Remodelling an antibody interface against a DUF971 domain

The starting design was an antibody Fv directed at a DUF971 domain-containing protein from a Chloroflexota bacterium. Its heavy chain (HC) sat near the target's C-terminal end, while its light chain (LC) spread over neighbouring strands, helices and loops. All structures and outcomes here were computed, and no affinity was measured.

Target: MMEITWEDGTRSTYSGEQLRWACPCAECRGEAGMAGRLSRVKSLSDAELKIRDVTLVGQYALQIAFESGHATGIYTFSLLRHLMT

Starting design: VH: DVQLQESGPSLVKPSQTLSLTCSVTGDSVSRRAWSWIRKFPGNRLEYMGYVNAKDYADYNPSLKSRISITRDTSKNQYYLDLNSVTTEDTATYYCANGLGEYWGQGTLVTVSA VL: DIVLTQSPATLSVTPGNSVSLSCRASQSILYLLHWYQQKSHESPRLLIKYASSRASGIPSRFRGRGRGTRFRLSINSVETEDFGMYFCQQIFMDPWTFGGGTKLEIK

Numbering runs sequentially along each chain, and residues without an HC or LC label belong to the target. Both chains met the helical His82. The LC also covered the strand residues Ile74 and Thr76 and the stretch from Pro24 to Gly33. Each mutant was made from, and compared with, the best design so far, called the baseline.

The first mutant combined HC Y56R and LC S53Y. HC Tyr56 had rested on Arg81, and LC Ser53 had hydrogen-bonded to the Arg29 backbone. The ranking hardly moved. The arginine formed a salt bridge with Asp8 and the tyrosine lay against Arg29 and Ser39, but backbone bonds to Arg29 and Arg81 disappeared, perhaps cancelling the gains.

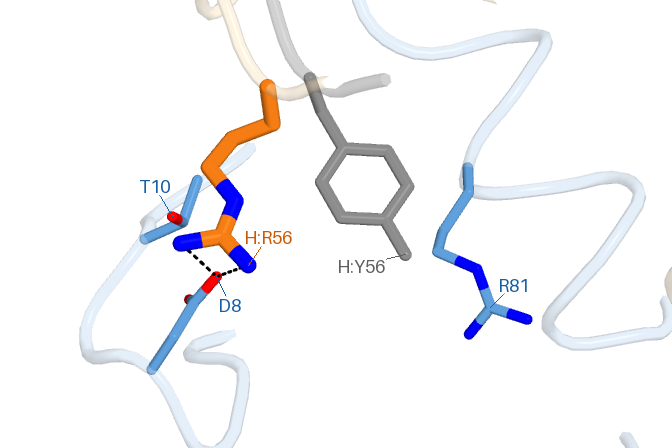
HC Y56R near Asp8, Thr10 and Arg81, with the old side chain gray, the new one orange and target residues blue. Dashes in these pictures mark polar contacts in a single prediction; the description keeps to bonds found in a majority of the models.

LC F92L replaced a CDR-L3 ring lying across Tyr60 and Thr76. Predicted affinity stayed about level. Leucine kept only the Tyr60 contact, suggesting that a smaller hydrophobic group sufficed.

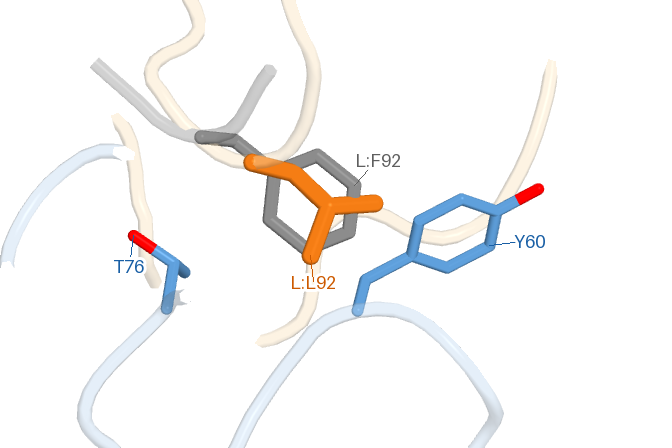
LC F92L beside Tyr60 and Thr76.

HC Y56F and LC Y50H altered the tyrosines against Arg81 and against Pro24 and Arg29, respectively. This mutant ranked lower, and no reliable pose emerged. Histidine may have covered the proline less well, but the edits could not be separated.

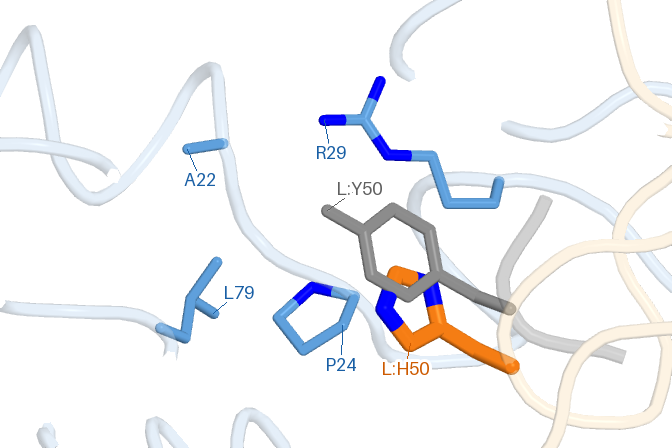
LC Y50H with Ala22, Pro24, Arg29 and Leu79.

HC A33R and HC Y50H changed two residues that both touched His82. The pair came out behind in the prediction, with its placement uncertain. A long, charged arginine could plausibly have crowded the space around His82, although losing the tyrosine may also have mattered.

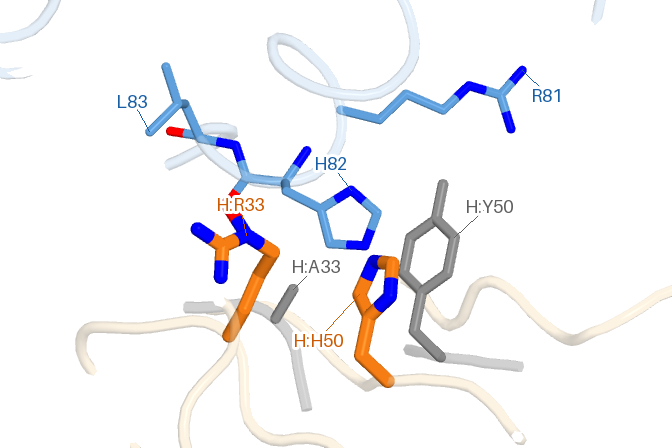
HC A33R and HC Y50H around Arg81, His82 and Leu83.

HC Y56L removed the ring on Arg81, while LC I91V shortened a side chain that grazed Thr76 and Ser78. The modelled interaction was essentially unchanged. Leucine settled against Thr10 and Met84, valine just reached Thr76, and HC Asp58 picked up a salt bridge to Arg81, possibly compensating for the ring.

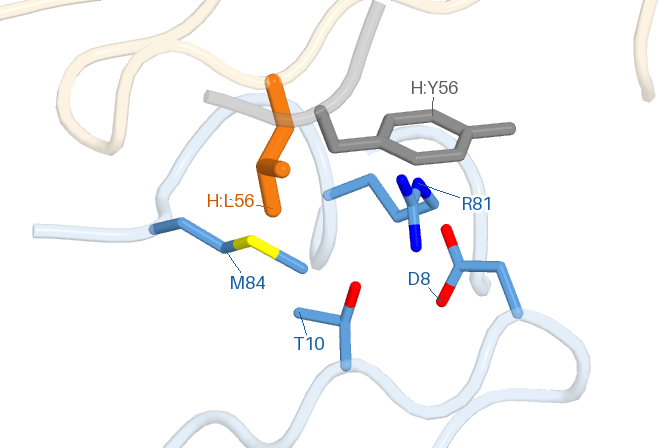
HC Y56L among Asp8, Thr10, Arg81 and Met84.

LC K49W replaced a framework lysine whose positive charge lay close to Arg29. The mutant ranked alongside the baseline. Tryptophan only brushed Arg29, and the result suggested that the like charges had cost little.

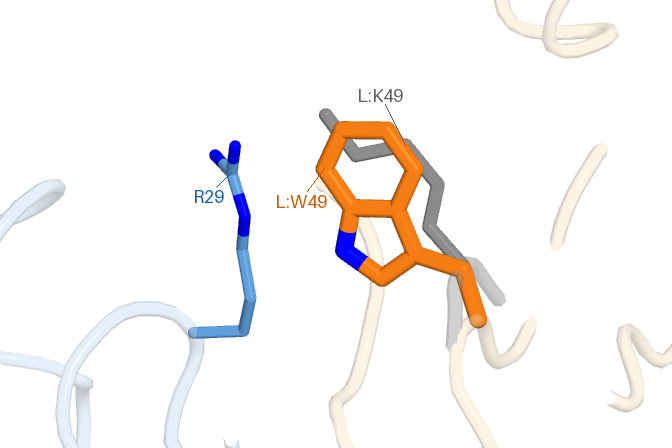
LC K49W next to Arg29.

HC A53L enlarged an alanine against Thr85, and HC L99V shortened a CDR-H3 leucine in marginal contact with Leu79, His82 and Leu83. By the model, this mutant was less likely to bind. Without a dependable pose, crowding near Thr85 could not be distinguished from lost reach toward the helix.

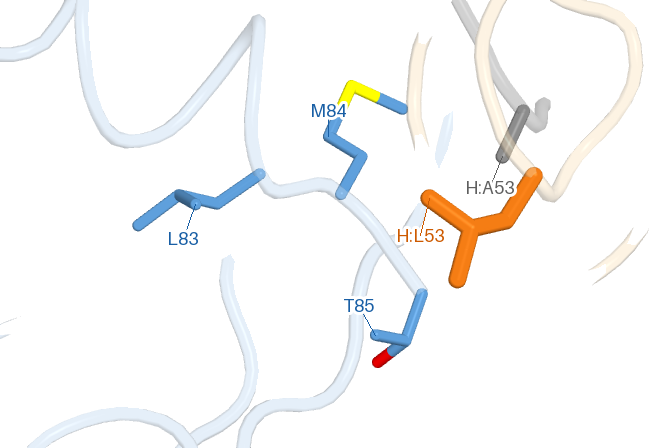
HC A53L near Leu83, Met84 and Thr85.

LC L32Y changed a CDR-L1 leucine that had leaned on Thr76 alone. Predicted affinity increased, and this mutant became the baseline. Tyrosine packed against Pro24, Thr76 and Leu79 and hydrogen-bonded to the backbone at Ile74 and Thr76. It probably suited the site because its ring covered nonpolar surface while its hydroxyl could reach exposed backbone groups.

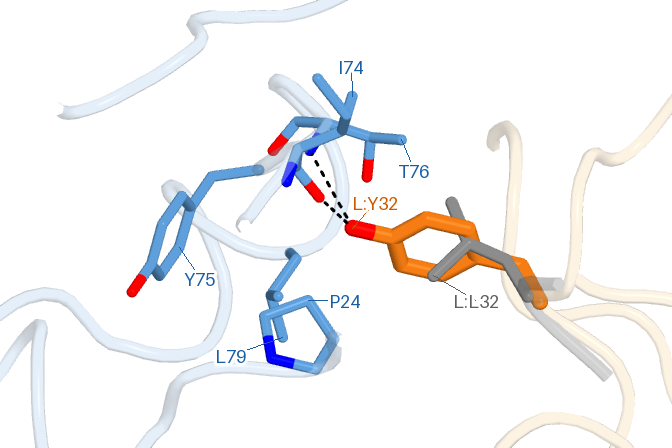
LC L32Y with Pro24, Ile74, Tyr75, Thr76 and Leu79.

LC S52T and LC W96Y were made together. The serine had bonded to the Gly30 backbone and touched Glu31, while the tryptophan had bonded to Ser78 and packed against His82. The modelled interaction got stronger, and both edits were carried forward. Threonine preserved the serine's contacts, and tyrosine preserved the tryptophan's while adding a hydrogen bond to His82. HC Tyr47 gave up its own bond to His82, and HC Leu99 now packed there. A better fit around the histidine was a plausible explanation, though neither edit was isolated.

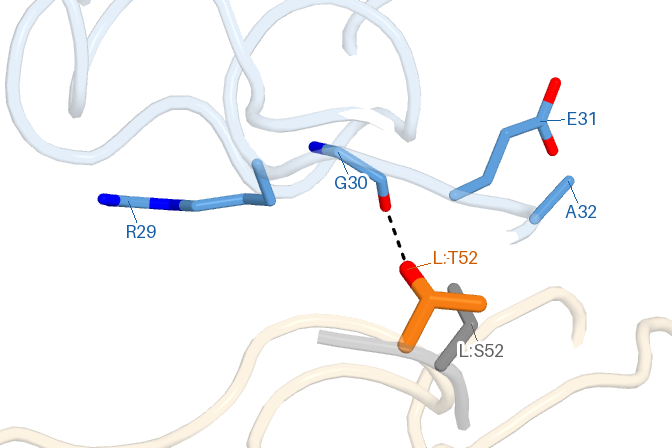
LC S52T beside Arg29, Gly30, Glu31 and Ala32.

LC Y32T replaced the tyrosine spanning Pro24, Ile74, Thr76 and Leu79, and LC T52S restored serine beside Gly30 and Glu31. The mutant ranked far lower. LC Thr32 made no lasting contact, and LC Ser52 lacked the Gly30 bond. Since earlier baselines had accommodated that serine, removal of the tyrosine was the likelier cause.

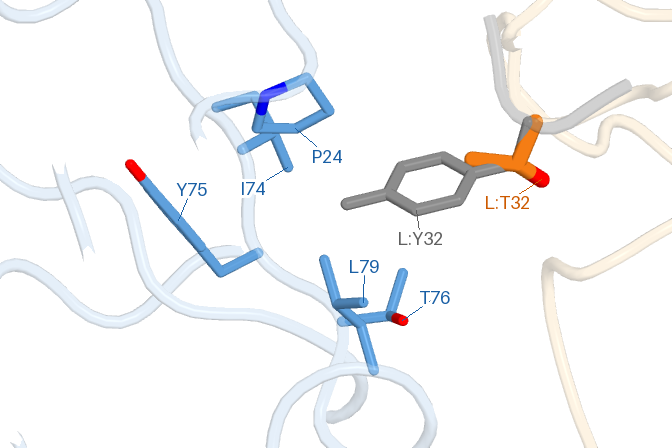
LC Y32T with Pro24, Ile74, Tyr75, Thr76 and Leu79.

LC Y31N exchanged a tyrosine that covered Pro24 and Cys25 and bonded to the Ile74 backbone, while LC S53A removed the hydroxyl bonded to the Arg29 backbone. The pair came out ahead in the prediction and formed the new baseline. Asparagine hydrogen-bonded to the Pro24 backbone, alanine stayed against Arg29, and LC Tyr50 regained contact with that arginine. A smaller neighbour may have suited LC Tyr32, but the contacts alone did not explain the gain.

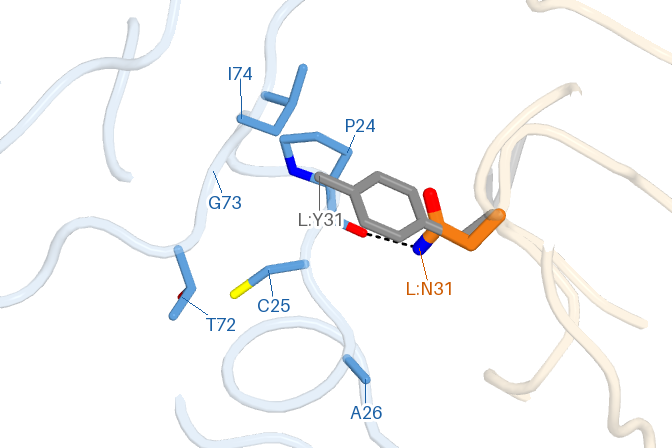
LC Y31N near Pro24, Cys25, Ala26, Thr72, Gly73 and Ile74.

LC Y50W enlarged the CDR-L2 ring lying on Pro24 and Arg29. It made no appreciable difference to predicted affinity. Tryptophan kept both partners and reached Leu79, but HC Leu99 slipped off His82, which may have offset the extra coverage.

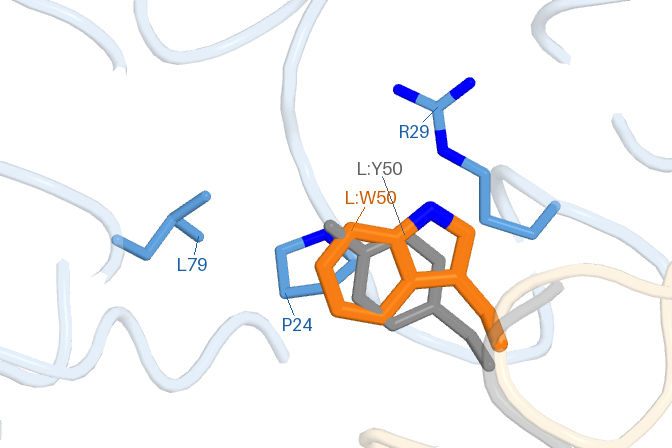
LC Y50W against Pro24, Arg29 and Leu79.

The same LC Y50W edit was then paired with HC A57T, at an alanine with no stable target contact. Again the ranking held level. Tryptophan repeated its contacts and threonine found no partner, consistent with HC position 57 lying outside the interface.

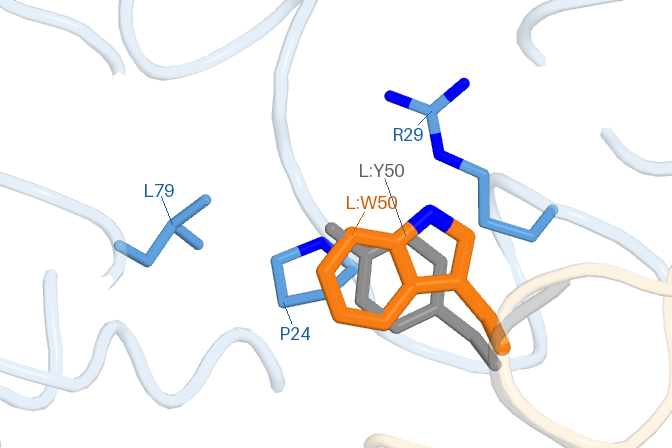
LC Y50W in the double mutant, with Pro24, Arg29 and Leu79.

HC Y56D and LC Y96N replaced the tyrosine on Arg81 and the tyrosine bonded to Ser78 and His82. The modelled interaction got weaker. Aspartate lay near the like-charged Asp8, and asparagine scarcely reached Ser78 or His82, although HC Tyr47 recovered its His82 bond. Repulsion, lost packing or both could have been responsible.

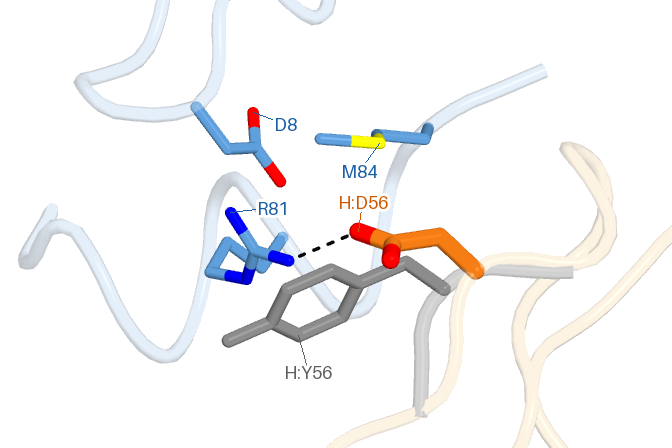
HC Y56D near Asp8, Arg81 and Met84.

LC Y50K and LC F92N removed the rings on Pro24 and Arg29 and on Tyr60 and Thr76. Predicted affinity decreased sharply, and the model could not place the antibody with confidence. Lysine might have repelled Arg29, and asparagine would have lacked the hydrophobic surface that phenylalanine and leucine both offered Tyr60.

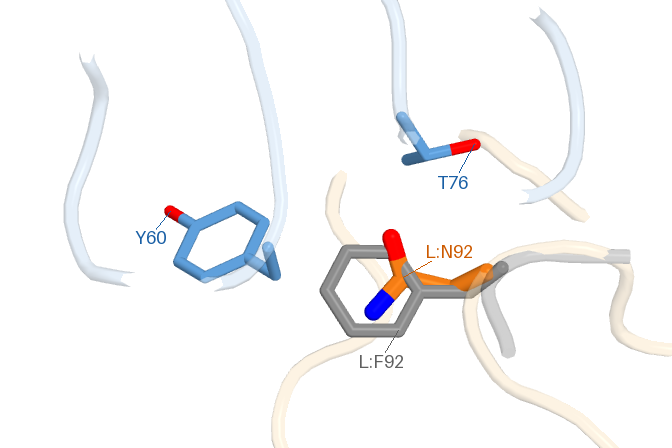
LC F92N beside Tyr60 and Thr76, laid onto the earlier design's pose.

LC L30M lengthened a CDR-L1 side chain resting on Ile74. By the model, binding was about as likely as before. Methionine additionally reached Tyr60, a contact that apparently added little.

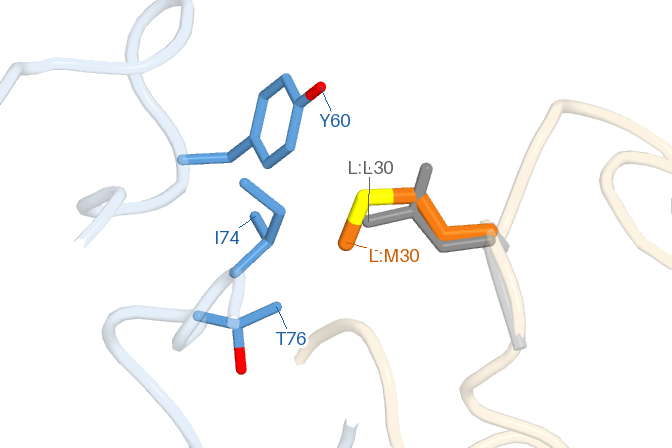
LC L30M with Tyr60, Ile74 and Thr76.

LC L30M, at the Ile74 contact, was also combined with LC R54G, at an arginine that skimmed Gly33. This mutant came out even with the baseline. Methionine again touched Tyr60 and Ile74, while glycine had no persistent partner, suggesting that the arginine was dispensable.

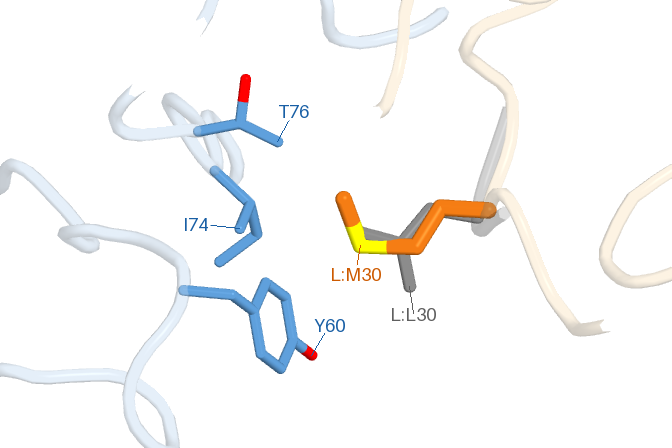
LC L30M in the double mutant, with Tyr60, Ile74 and Thr76.

The best design overall therefore carried LC Y31N, L32Y, S52T, S53A and W96Y, with the HC unchanged. It ranked far higher than the start, although its predicted interface was only moderately confident.

Final design: VH: DVQLQESGPSLVKPSQTLSLTCSVTGDSVSRRAWSWIRKFPGNRLEYMGYVNAKDYADYNPSLKSRISITRDTSKNQYYLDLNSVTTEDTATYYCANGLGEYWGQGTLVTVSA VL: DIVLTQSPATLSVTPGNSVSLSCRASQSILNYLHWYQQKSHESPRLLIKYATARASGIPSRFRGRGRGTRFRLSINSVETEDFGMYFCQQIFMDPYTFGGGTKLEIK

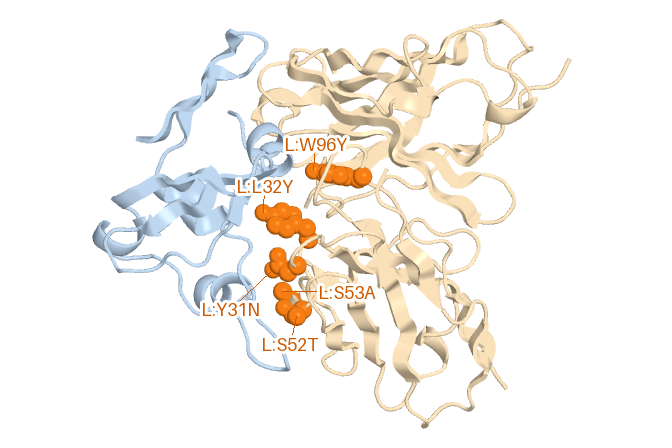
The final complex, with the target pale blue, the binder pale orange and side chains that differ from the start as orange spheres.

For this target, the predictions favored above all a tyrosine at LC position 32, covering Pro24, Thr76 and Leu79 while bonding to the strand backbone. It was the only gain traced to a single edit. They also favored a hydrogen-bonding aromatic at LC 96 facing Ser78 and His82, with HC Ala33, Tyr50 and Leu99 retained around the histidine. A large aromatic at LC 50 suited Pro24 and Arg29, and hydrophobic side chains at LC 30 and 92 suited Ile74 and Tyr60. Compact residues at LC 31, 52 and 53 completed the preferred arrangement, with LC Asn31 and Thr52 bonding to loop backbone.

The changes to avoid, on evidence from paired edits, were small polar residues at LC 32, 92 or 96, histidine or lysine at LC 50, histidine at HC 50, bulk at HC 33 or 53, a shorter HC 99, and negative charge at HC 56 near Asp8. Extra contacts from LC Met30 or Trp50 brought no predicted benefit.